# Fitting a nanobody to a small DUF4160 domain

The target is a DUF4160 domain-containing protein from Hyphomicrobiales, and the binder is a nanobody, a single antibody domain that grips mainly with three loops, CDR1 to CDR3. Residues are numbered sequentially along each chain.

Target: MPTIIVLGNVKIQIFGDDHAPPHFHIITPDGEALVRMADFRVLAGKVRGRDARRALQWASQHREDLIDAWRRYNSR

Starting nanobody: QVQLQESGGGLVQAGGSLRLSCAGSGRSFSSSILAWFRQAPGKEREFVSSISKSGTSTVYRDSVKGRFTIARDNAANAVYLQMNSLKPEDTAVYYCAAIDLRSLRTYWGQGTQVTVSS

Predicted starting complex, target first:
């Protein structure tokens, strides 16, 4: 899984084989969550702790770039 | 592939300013999120700041907000970090990074030392 950035103990990853809607994964020591890029709604898993919120904040400021990356990586 | 080279580090007194530069080469530079990380001795590399491909969105580590400013110049293939009101805890090797979202690879420079004396 490509890790695009590490923020403290949290990783953001984009998976290469799923379809709509655009999303990313947040990986923490406690587990992982699947987050929709359009509105940052947690589709699966849980987002807990300061580092996870920091990762969401980072992703929100780079949302357009992340959506473009997801679509390019998942175009098949 | 992106090659990155930092410059502008040095020794500065607390309260002073430095401007770091990172010169990039290769096609991926302008298509990347650009970032600065730093690493103090005995510590893990930590995020400092990032800037979107277009330059319209920036993120800062809380401890540097209001003191550091990231900027990019796509025509010059460069990213900068203006560091004001420097503190001894800012002492670290500073690394430029390009997060190439086309390949999902992150490219790193060699680092430049910043030392802030009290």
């Amino acid at each position: 899984m490509p890790t695009i950035i590490v923020l403290g103990n949290v990783k953001i990853q984009i998976f290469g084989d799923d379809h709509a809607p655009p999303h990313f994964h947040i990986i923490t020591p406690d587990g992982e969550a699947l987050v929709r890029m359009a509105d940052f709604r947690v589709l699966a898993g849980k987002v807990r702790g300061r580092d996870a919120r920091r990762a969401l904040q980072w992703a929100s400021q780079h949302r357009e770039d992340l959506i473009d990356a997801w679509r390019r990586y998942n175009s098949r | 592939q992106v090659q990155l080279q930092e410059s502008g580090g040095g020794l500065v007194q607390a309260g002073g300013s430095l401007r770091l530069s990172c010169a990039g080469s290769g096609r991926s530079f302008s298509s990347s999120i650009l970032a600065w990380f730093r690493q103090a001795p005995g510590k893990e590399r930590e995020f400092v700041s990032s800037i979107s491909k277009s330059g319209t969105s920036t993120v800062y580590r809380d401890s540097v907000k209001g003191r550091f400013t990231i900027a990019r110049d796509n025509a010059a293939n460069a990213v900068y970090l203006q560091m004001n009101s420097l503190k001894p805890e800012d002492t670290a090797v500073y690394y430029c990074a390009a997060i190439d979202l086309r390949s999902l690879r992150t490219y790193w420079g060699q680092g430049t030392q910043v030392t802030v004396s009290s």

In the modelled complex, the nanobody lies across two neighbouring surfaces of the target. One is a helical face running from R54 to Y73, which offers the aromatic W58, the polar Q61 and H62, and the acids D65 and D68. The other is a greasy strand, I4 to L7, with P2 just before it.

CDR1 and CDR2 mostly cover the helical face. I33 sits against W58, H62 and D65; S50 hydrogen-bonds to W58 and H62; K53 pairs with the acids; S57 bonds to the backbone of Q61; and V59 rests on W58 and Q61. CDR3 reaches both surfaces: I99 lies on I4, I5 and W58, L101 on I4, D65, L66 and A69, and L104 on P2 and Y73. Two framework residues, F37 and F47, add greasy contact with the strand.

Everything here is computed, not measured: a model generates each interface, and scoring that interface predicts the effect on binding. Each round applies its mutations to the working design, which is the best one so far.

## Round 1: S50R + S52T

Our model suggests that S50R + S52T severely hinders recognition of the target. The working design stays as it was. Both positions are in CDR2, over the helical face. S50 hydrogen-bonds to the target's W58 and H62, while S52 only grazes H62 and D65. With the mutations in place, the model finds no placement it trusts, so there are no new contacts to read. One inference is that the large, charged arginine does not replace the small serine's hydrogen bonds.

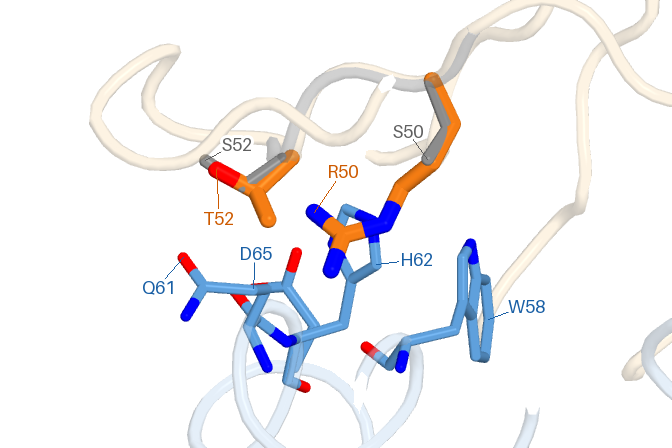
S50R + S52T laid onto the earlier pose, with the old side chains in gray, the new ones in orange and the target's W58, Q61, H62 and D65 in blue. These views use one predicted model apiece and draw its polar contacts as dashes; the description keeps to bonds found in a majority of the models.

## Round 2: I33K + S50Y + S57N

In the event of I33K + S50Y + S57N, affinity for the target will probably decrease, and by a wide margin. The working design is unchanged. I33, in CDR1, packs against W58, H62 and D65. S50 and S57, in CDR2, supply hydrogen bonds, S57 to the backbone of Q61. The altered binder has no reliable pose. Lysine could in principle attract D65, but its charge probably suits the aromatic W58 less well than isoleucine's greasy side chain does. The three mutations cannot be separated.

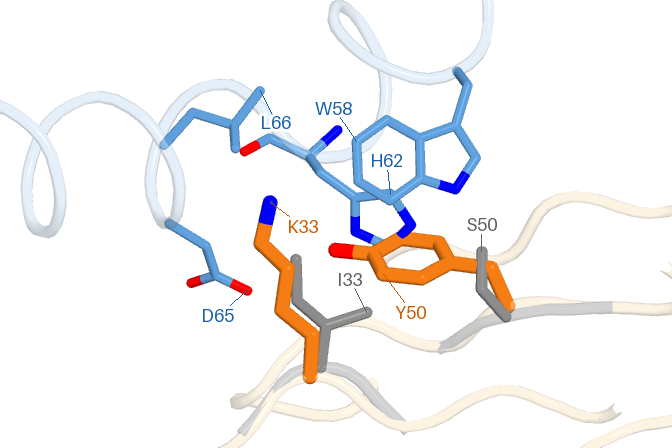
I33K and S50Y laid onto the earlier pose, beside the target's W58, H62, D65 and L66.

## Round 3: S50A + I99D

Predicted binding of this binder to the target, given S50A + I99D, drops sharply. Neither mutation is kept. Alanine at 50 cannot make the side-chain hydrogen bonds that serine gives to W58 and H62. In CDR3, I99 packs on I4, I5 and W58, and aspartate would set a negative charge among those nonpolar neighbours. That mismatch is a likely contributor, though the model offers no dependable pose to confirm it, and either change could be to blame.

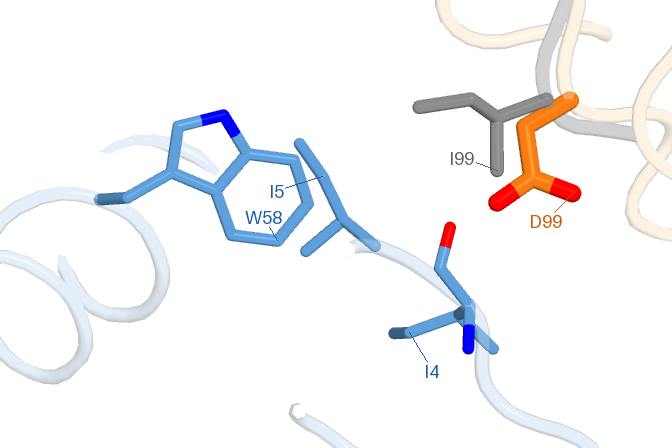
I99D laid onto the earlier pose, beside the target's I4, I5 and W58.

## Round 4: I99Y + L104Y

With I99Y + L104Y, the binder is expected to bind less tightly. The working design carries on without them. Both residues are in CDR3. Y99 still packs on I5 and gains a hydrogen bond to the backbone of V6, but gives up I4 and W58. Y104 keeps Y73, swaps P2 for T3, and bonds to the backbone of A69. Meanwhile the binder's F37 and F47 both lose their packing on I5. The bulk of two tyrosines may push neighbouring greasy contacts apart, at a cost the new hydrogen bonds do not repay.

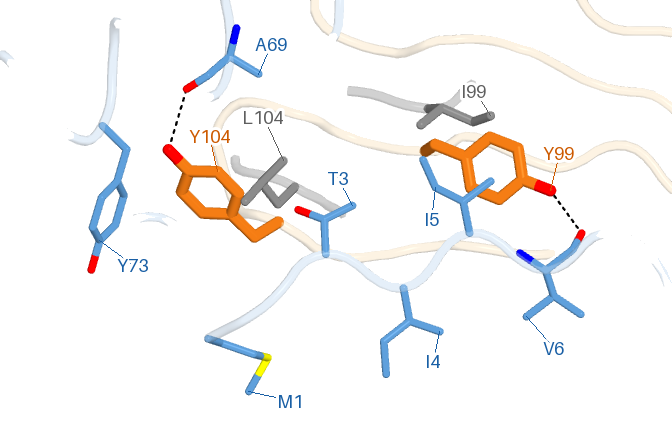
I99Y and L104Y beside the target's M1, T3, I4, I5, V6, A69 and Y73.

## Round 5: L101P + L104R

Our model suggests that L101P + L104R greatly hinders recognition of the target. Both leucines therefore stay. L101 packs on I4, D65, L66 and A69, and L104 on P2 and Y73, so this pair anchors much of CDR3. No trustworthy pose emerges once they are replaced. Arginine puts a charge where leucine made greasy contact, which may be part of the trouble, but the proline next door could matter as much.

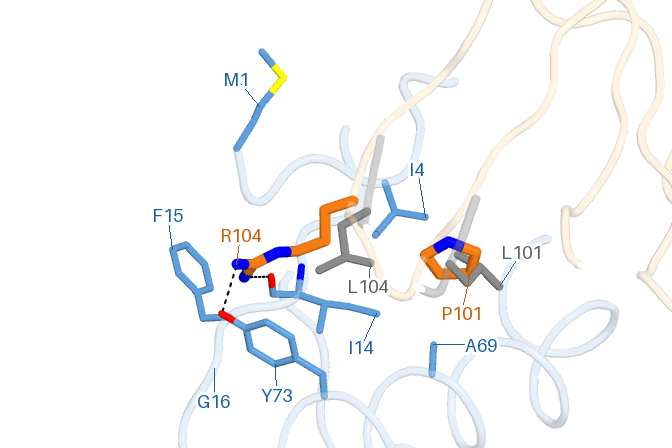
L101P and L104R beside the target's M1, I4, I14, F15, G16, A69 and Y73.

## Round 6: S52N + I99L + T106I

In the event of S52N + I99L + T106I, affinity for the target will probably decrease by a large amount. The working design remains in place. On paper these are gentle swaps. S52 and T106 make only glancing contact, with H62 and D65 and with I4 respectively, and leucine at 99 is as greasy as the isoleucine that packs on I4, I5 and W58. Yet the model cannot settle on a pose. The contacts do not explain so large a predicted loss.

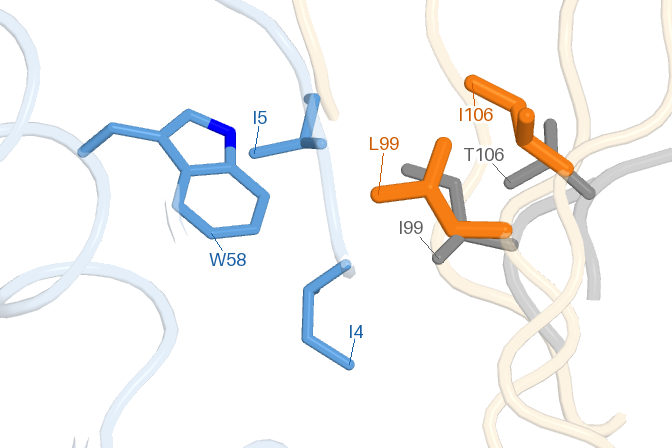
I99L and T106I beside the target's I4, I5 and W58.

## Round 7: T56S + R102Y

Predicted binding of this binder to the target, given T56S + R102Y, rises. Both mutations enter the working design. Position 56, in CDR2, has no steady contact before or after. In CDR3, R102 merely brushes the target's R72, whereas Y102 packs on it. Nearby, S57 adds a hydrogen bond to Q61, the backbone of L101 bonds to R72, and L104 reaches I4. K53 loses its salt bridge with D68. An uncharged aromatic ring probably suits R72 better than a second positive charge, although T56S is not ruled out as a contributor.

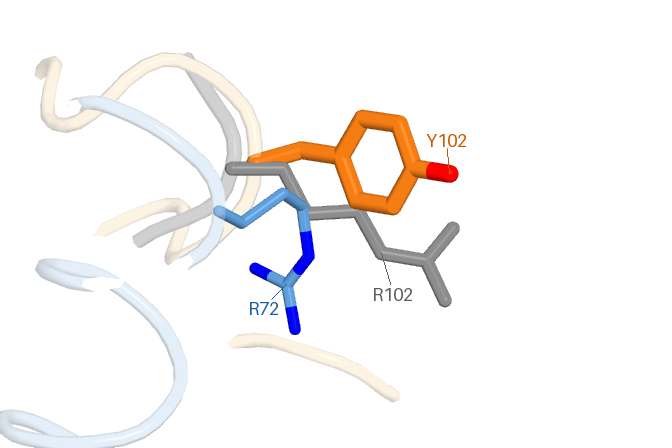
R102Y beside the target's R72.

## Round 8: S57F + L104Q

With S57F + L104Q, the binder is expected to bind far less tightly. The working design keeps S57 and L104. F57 loses both of serine's hydrogen bonds at Q61 and only skims Q61, H62 and E64. Q104 holds on to I4 and I14, picks up P2 and a hydrogen bond to the backbone of I14, but lets go of Y73. K53 recovers its salt bridge with D68, while F37 leaves I5 and I99 leaves W58. A bulky, greasy phenylalanine is probably a poor match for the polar surface around Q61.

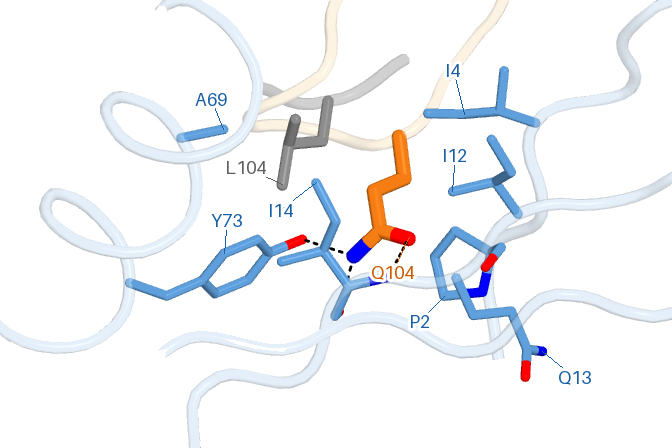
L104Q beside the target's P2, I4, I12, Q13, I14, A69 and Y73.

## Round 9: T58R + L101G + Y102R

Our model suggests that T58R + L101G + Y102R hinders recognition of the target. None of the three is adopted. T58, in CDR2, loses only a faint touch on Q61. G101 has no side chain to pack on D65 and A69, and the backbone hydrogen bond to R72 goes too. R102 again sets like charge beside R72. K53 regains its salt bridge with D68, but that does not make up the predicted shortfall. The missing leucine side chain is a reasonable suspect, not a proven one.

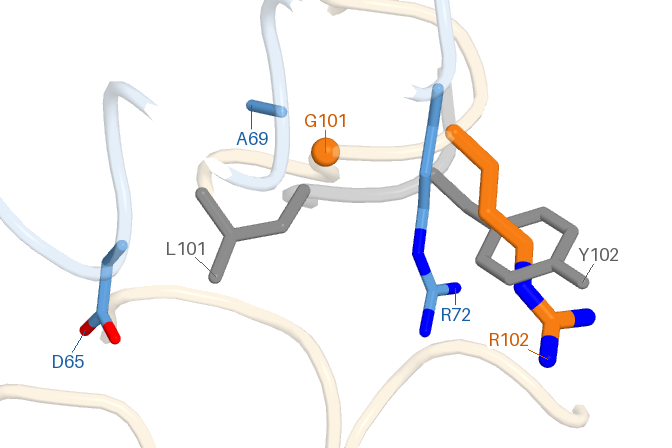
L101G and Y102R beside the target's D65, A69 and R72.

## Round 10: S54Y + S57G + I99S

In the event of S54Y + S57G + I99S, affinity for the target will probably increase. All three mutations join the working design. S54 has no steady contact, but Y54 packs on E64 and D68 and hydrogen-bonds to D68, where K53 also restores its salt bridge. G57 gives up serine's hydrogen bonds at Q61. S99 trades isoleucine's packing on I4, I5 and W58 for a hydrogen bond to the backbone of I4. The new polar contacts may outweigh those lost, but nothing here shows which mutation matters most.

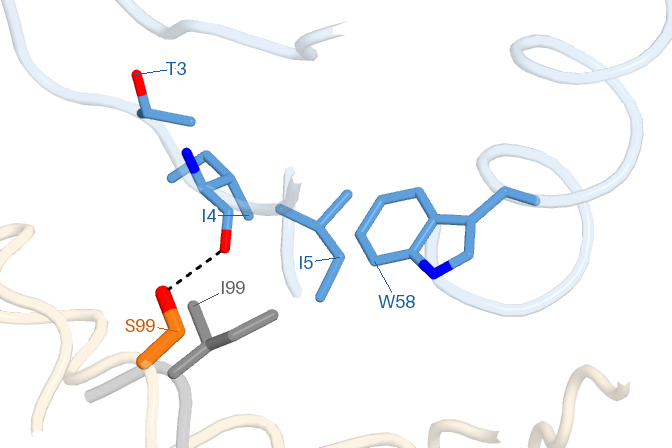
I99S beside the target's T3, I4, I5 and W58.

## Round 11: G57V + Y102L

Predicted binding of this binder to the target, given G57V + Y102L, falls steeply. The working design keeps G57 and Y102. G57 lies lightly against Q61 and H62, and Y102 packs on R72. The model has no confidence in where the altered binder sits. Like phenylalanine in round 8, valine adds greasy bulk beside polar residues, which may be unwelcome. The loss of tyrosine's ring at 102 is tested at the same time, so the blame cannot be assigned.

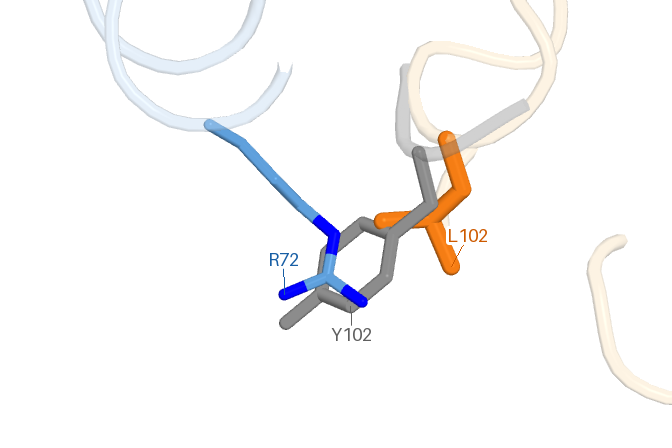
Y102L beside the target's R72.

## Round 12: A35D + L101I

With A35D + L101I, the binder is expected to bind much less tightly. Neither mutation goes forward. A35, in CDR1, just touches I5, and L101 now packs on D65. Once again no convincing pose results. A negative charge next to the greasy I5 is a plausible problem. Isoleucine is close to leucine in size and character, so the contacts give little reason to fault it, but the round does not clear it either.

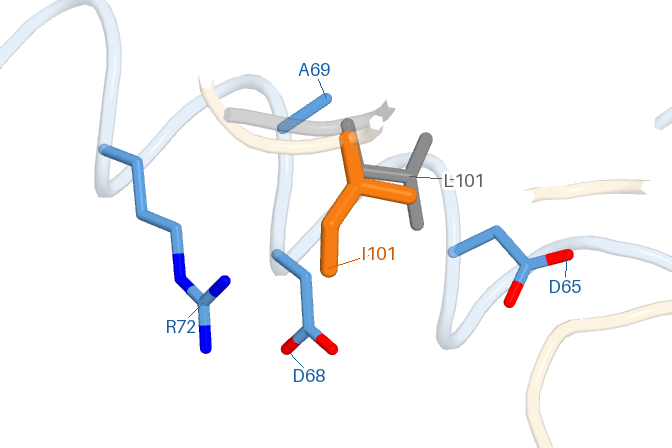
L101I laid onto the earlier pose, beside the target's D65, D68, A69 and R72.

## Round 13: S99N + Y102S + L104Y

Our model suggests that S99N + Y102S + L104Y badly hinders recognition of the target. The working design stands. N99 keeps the hydrogen bond to the backbone of I4 and also packs on I4. Y104 spreads over P2, I4, A69 and Y73, with hydrogen bonds to the backbone of A69 and Y73. Against these gains, S102 hardly meets R72 and F37 loses I5. Serine is probably too small to replace tyrosine's packing, but the listed contacts do not fully account for such a large predicted loss.

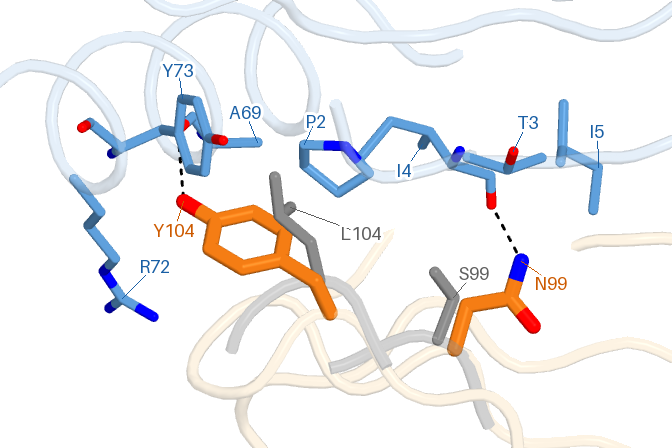
S99N and L104Y beside the target's P2, T3, I4, I5, A69, R72 and Y73.

## Round 14: Y54S + Y102R

In the event of Y54S + Y102R, affinity for the target will probably stay about level. The working design keeps both tyrosines. S54 drops all of Y54's contacts with E64 and D68. R102 still packs on R72, despite the matching positive charges. Why losing Y54's contacts costs so little is not clear from the interface. One change may offset the other, or neither may count for much.

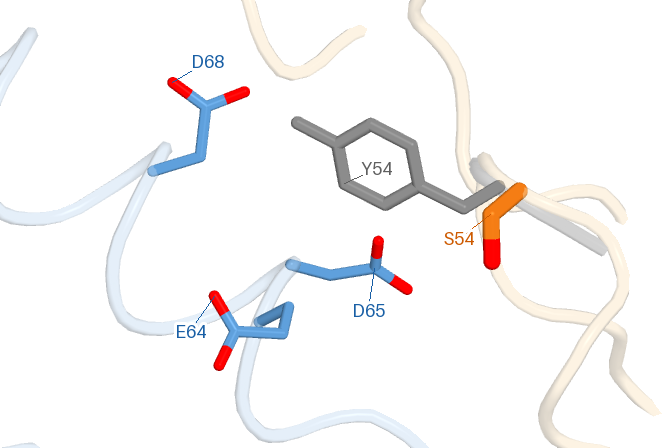
Y54S beside the target's E64, D65 and D68.

## Round 15: S56G + V59K + L101K

Predicted binding of this binder to the target, given S56G + V59K + L101K, drops heavily. All three are set aside. S56 makes only passing contact with Q61 and E64, V59 packs on W58 and Q61, and L101 packs on D65. The model gives no credible pose. Lysine at 59 swaps a greasy contact with W58 for a charge, a likely handicap. Lysine at 101 would carry the opposite charge to D65, yet that attraction does not rescue the set.

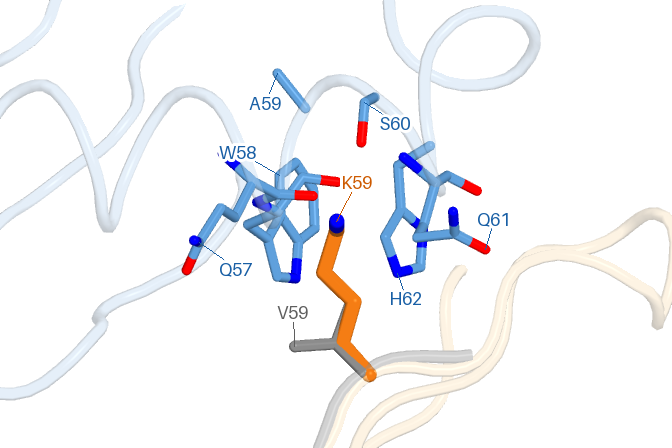
V59K laid onto the earlier pose, beside the target's Q57, W58, A59, S60, Q61 and H62.

## Round 16: S103D + T106L

With S103D + T106L, the binder is expected to bind more tightly. Both mutations are carried forward. At the far end of CDR3, D103 comes within light reach of the oppositely charged R76, which S103 did not touch. T106 grazes only T3, while L106 also brushes I4 and V6. F47 shifts from I5 to W58, and L104 adds R72. A greasy leucine near I4 and V6 is a sensible match, but the touches are light and the two mutations are not separated.

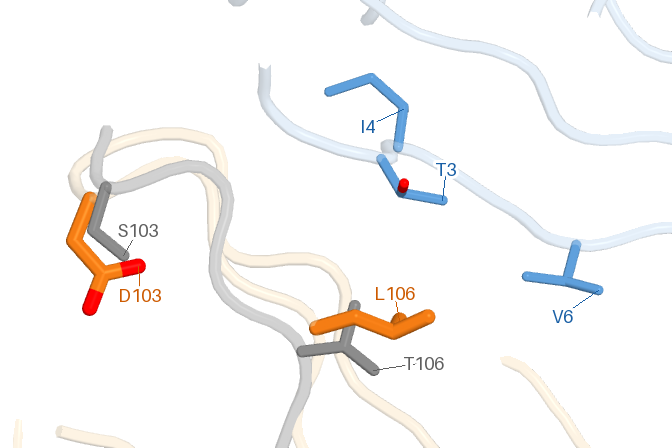
S103D and T106L beside the target's T3, I4 and V6.

## Round 17: L101I + L106P

Our model suggests that L101I + L106P strongly hinders recognition of the target. The working design retains both leucines. I101 moves from D65 to D68 and A69. P106 keeps only a faint touch on T3, losing I4 and V6. The backbones of Y102 and D103 gain hydrogen bonds to Y73, but F47 loses W58 and Y54 no longer packs on D68. Proline's smaller side chain may give up leucine's greasy reach, though the combined result leaves the cause open.

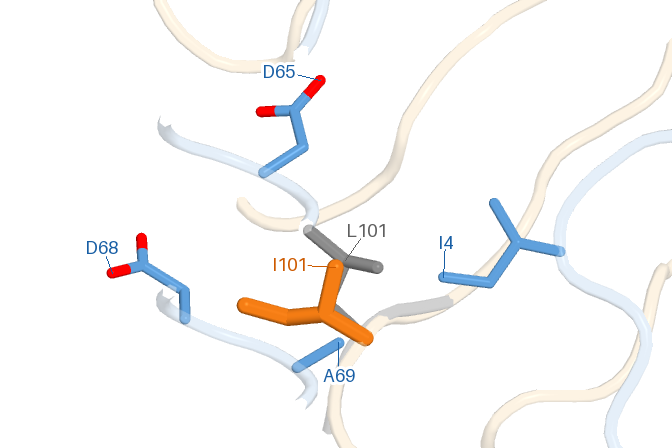
L101I beside the target's I4, D65, D68 and A69.

## Round 18: K53R + L104W

In the event of K53R + L104W, affinity for the target will probably decrease. The working design is not altered. R53 looks well placed, with salt bridges to both D65 and D68. W104 keeps P2, R72 and Y73 and exchanges A69 for R76. Elsewhere, Y54 loses its contacts with D68, and the backbone of Y102 loses its hydrogen bond to R72. Tryptophan's extra bulk may disturb these neighbours, but arginine could equally have displaced Y54.

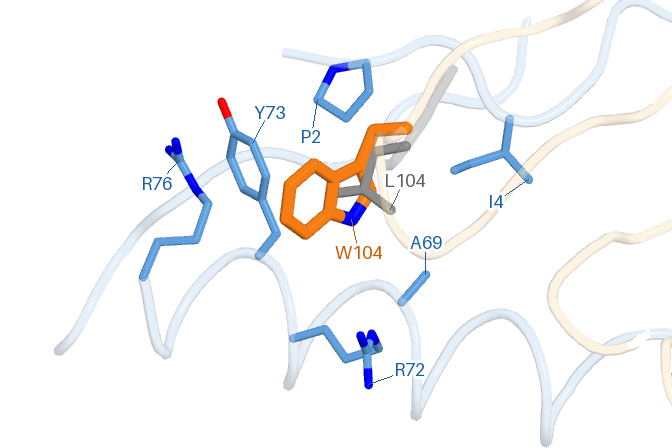
L104W beside the target's P2, I4, A69, R72, Y73 and R76.

## The best design and what this target wants

The best design is the one formed in round 16. It differs from the start by S54Y, T56S, S57G, I99S, R102Y, S103D and T106L, and it is predicted to bind far better, through an interface the model places with confidence.

Best design: QVQLQESGGGLVQAGGSLRLSCAGSGRSFSSSILAWFRQAPGKEREFVSSISKYGSGTVYRDSVKGRFTIARDNAANAVYLQMNSLKPEDTAVYYCAASDLYDLRLYWGQGTQVTVSS

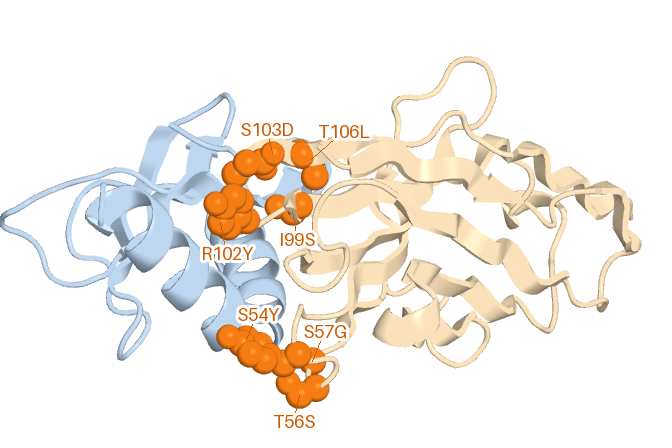
The whole complex, with the target in pale blue, the nanobody in pale orange and the side chains that differ from the start as orange spheres.

On the helical face, the predictions favor a greasy residue at 33 and 59 to cover W58, a small hydrogen-bonding serine at 50, and a positive charge at 53 to meet D65 and D68. Position 57 seems to want little bulk: serine and glycine both appear in working designs, while asparagine, phenylalanine and valine appear only in losing sets. Tyrosine at 54 makes good contacts with E64 and D68, but round 14 leaves its value in doubt.

In CDR3, leucine at 101 and 104 is the steadiest choice, since every set that replaces either one is predicted to be worse. Serine at 99, bonding to the backbone of I4, belongs to the best design, though isoleucine served before it. Tyrosine at 102 suits R72, with arginine a possible alternative. Leucine at 106 offers light greasy contact near I4 and V6.

What the predictions disfavor is charge set against I4, I5 or W58, as at 35, 59 and 99, and large aromatic rings at 104. Nearly all these mutations were tried in company, so each lesson is a lead to test alone, not a settled rule.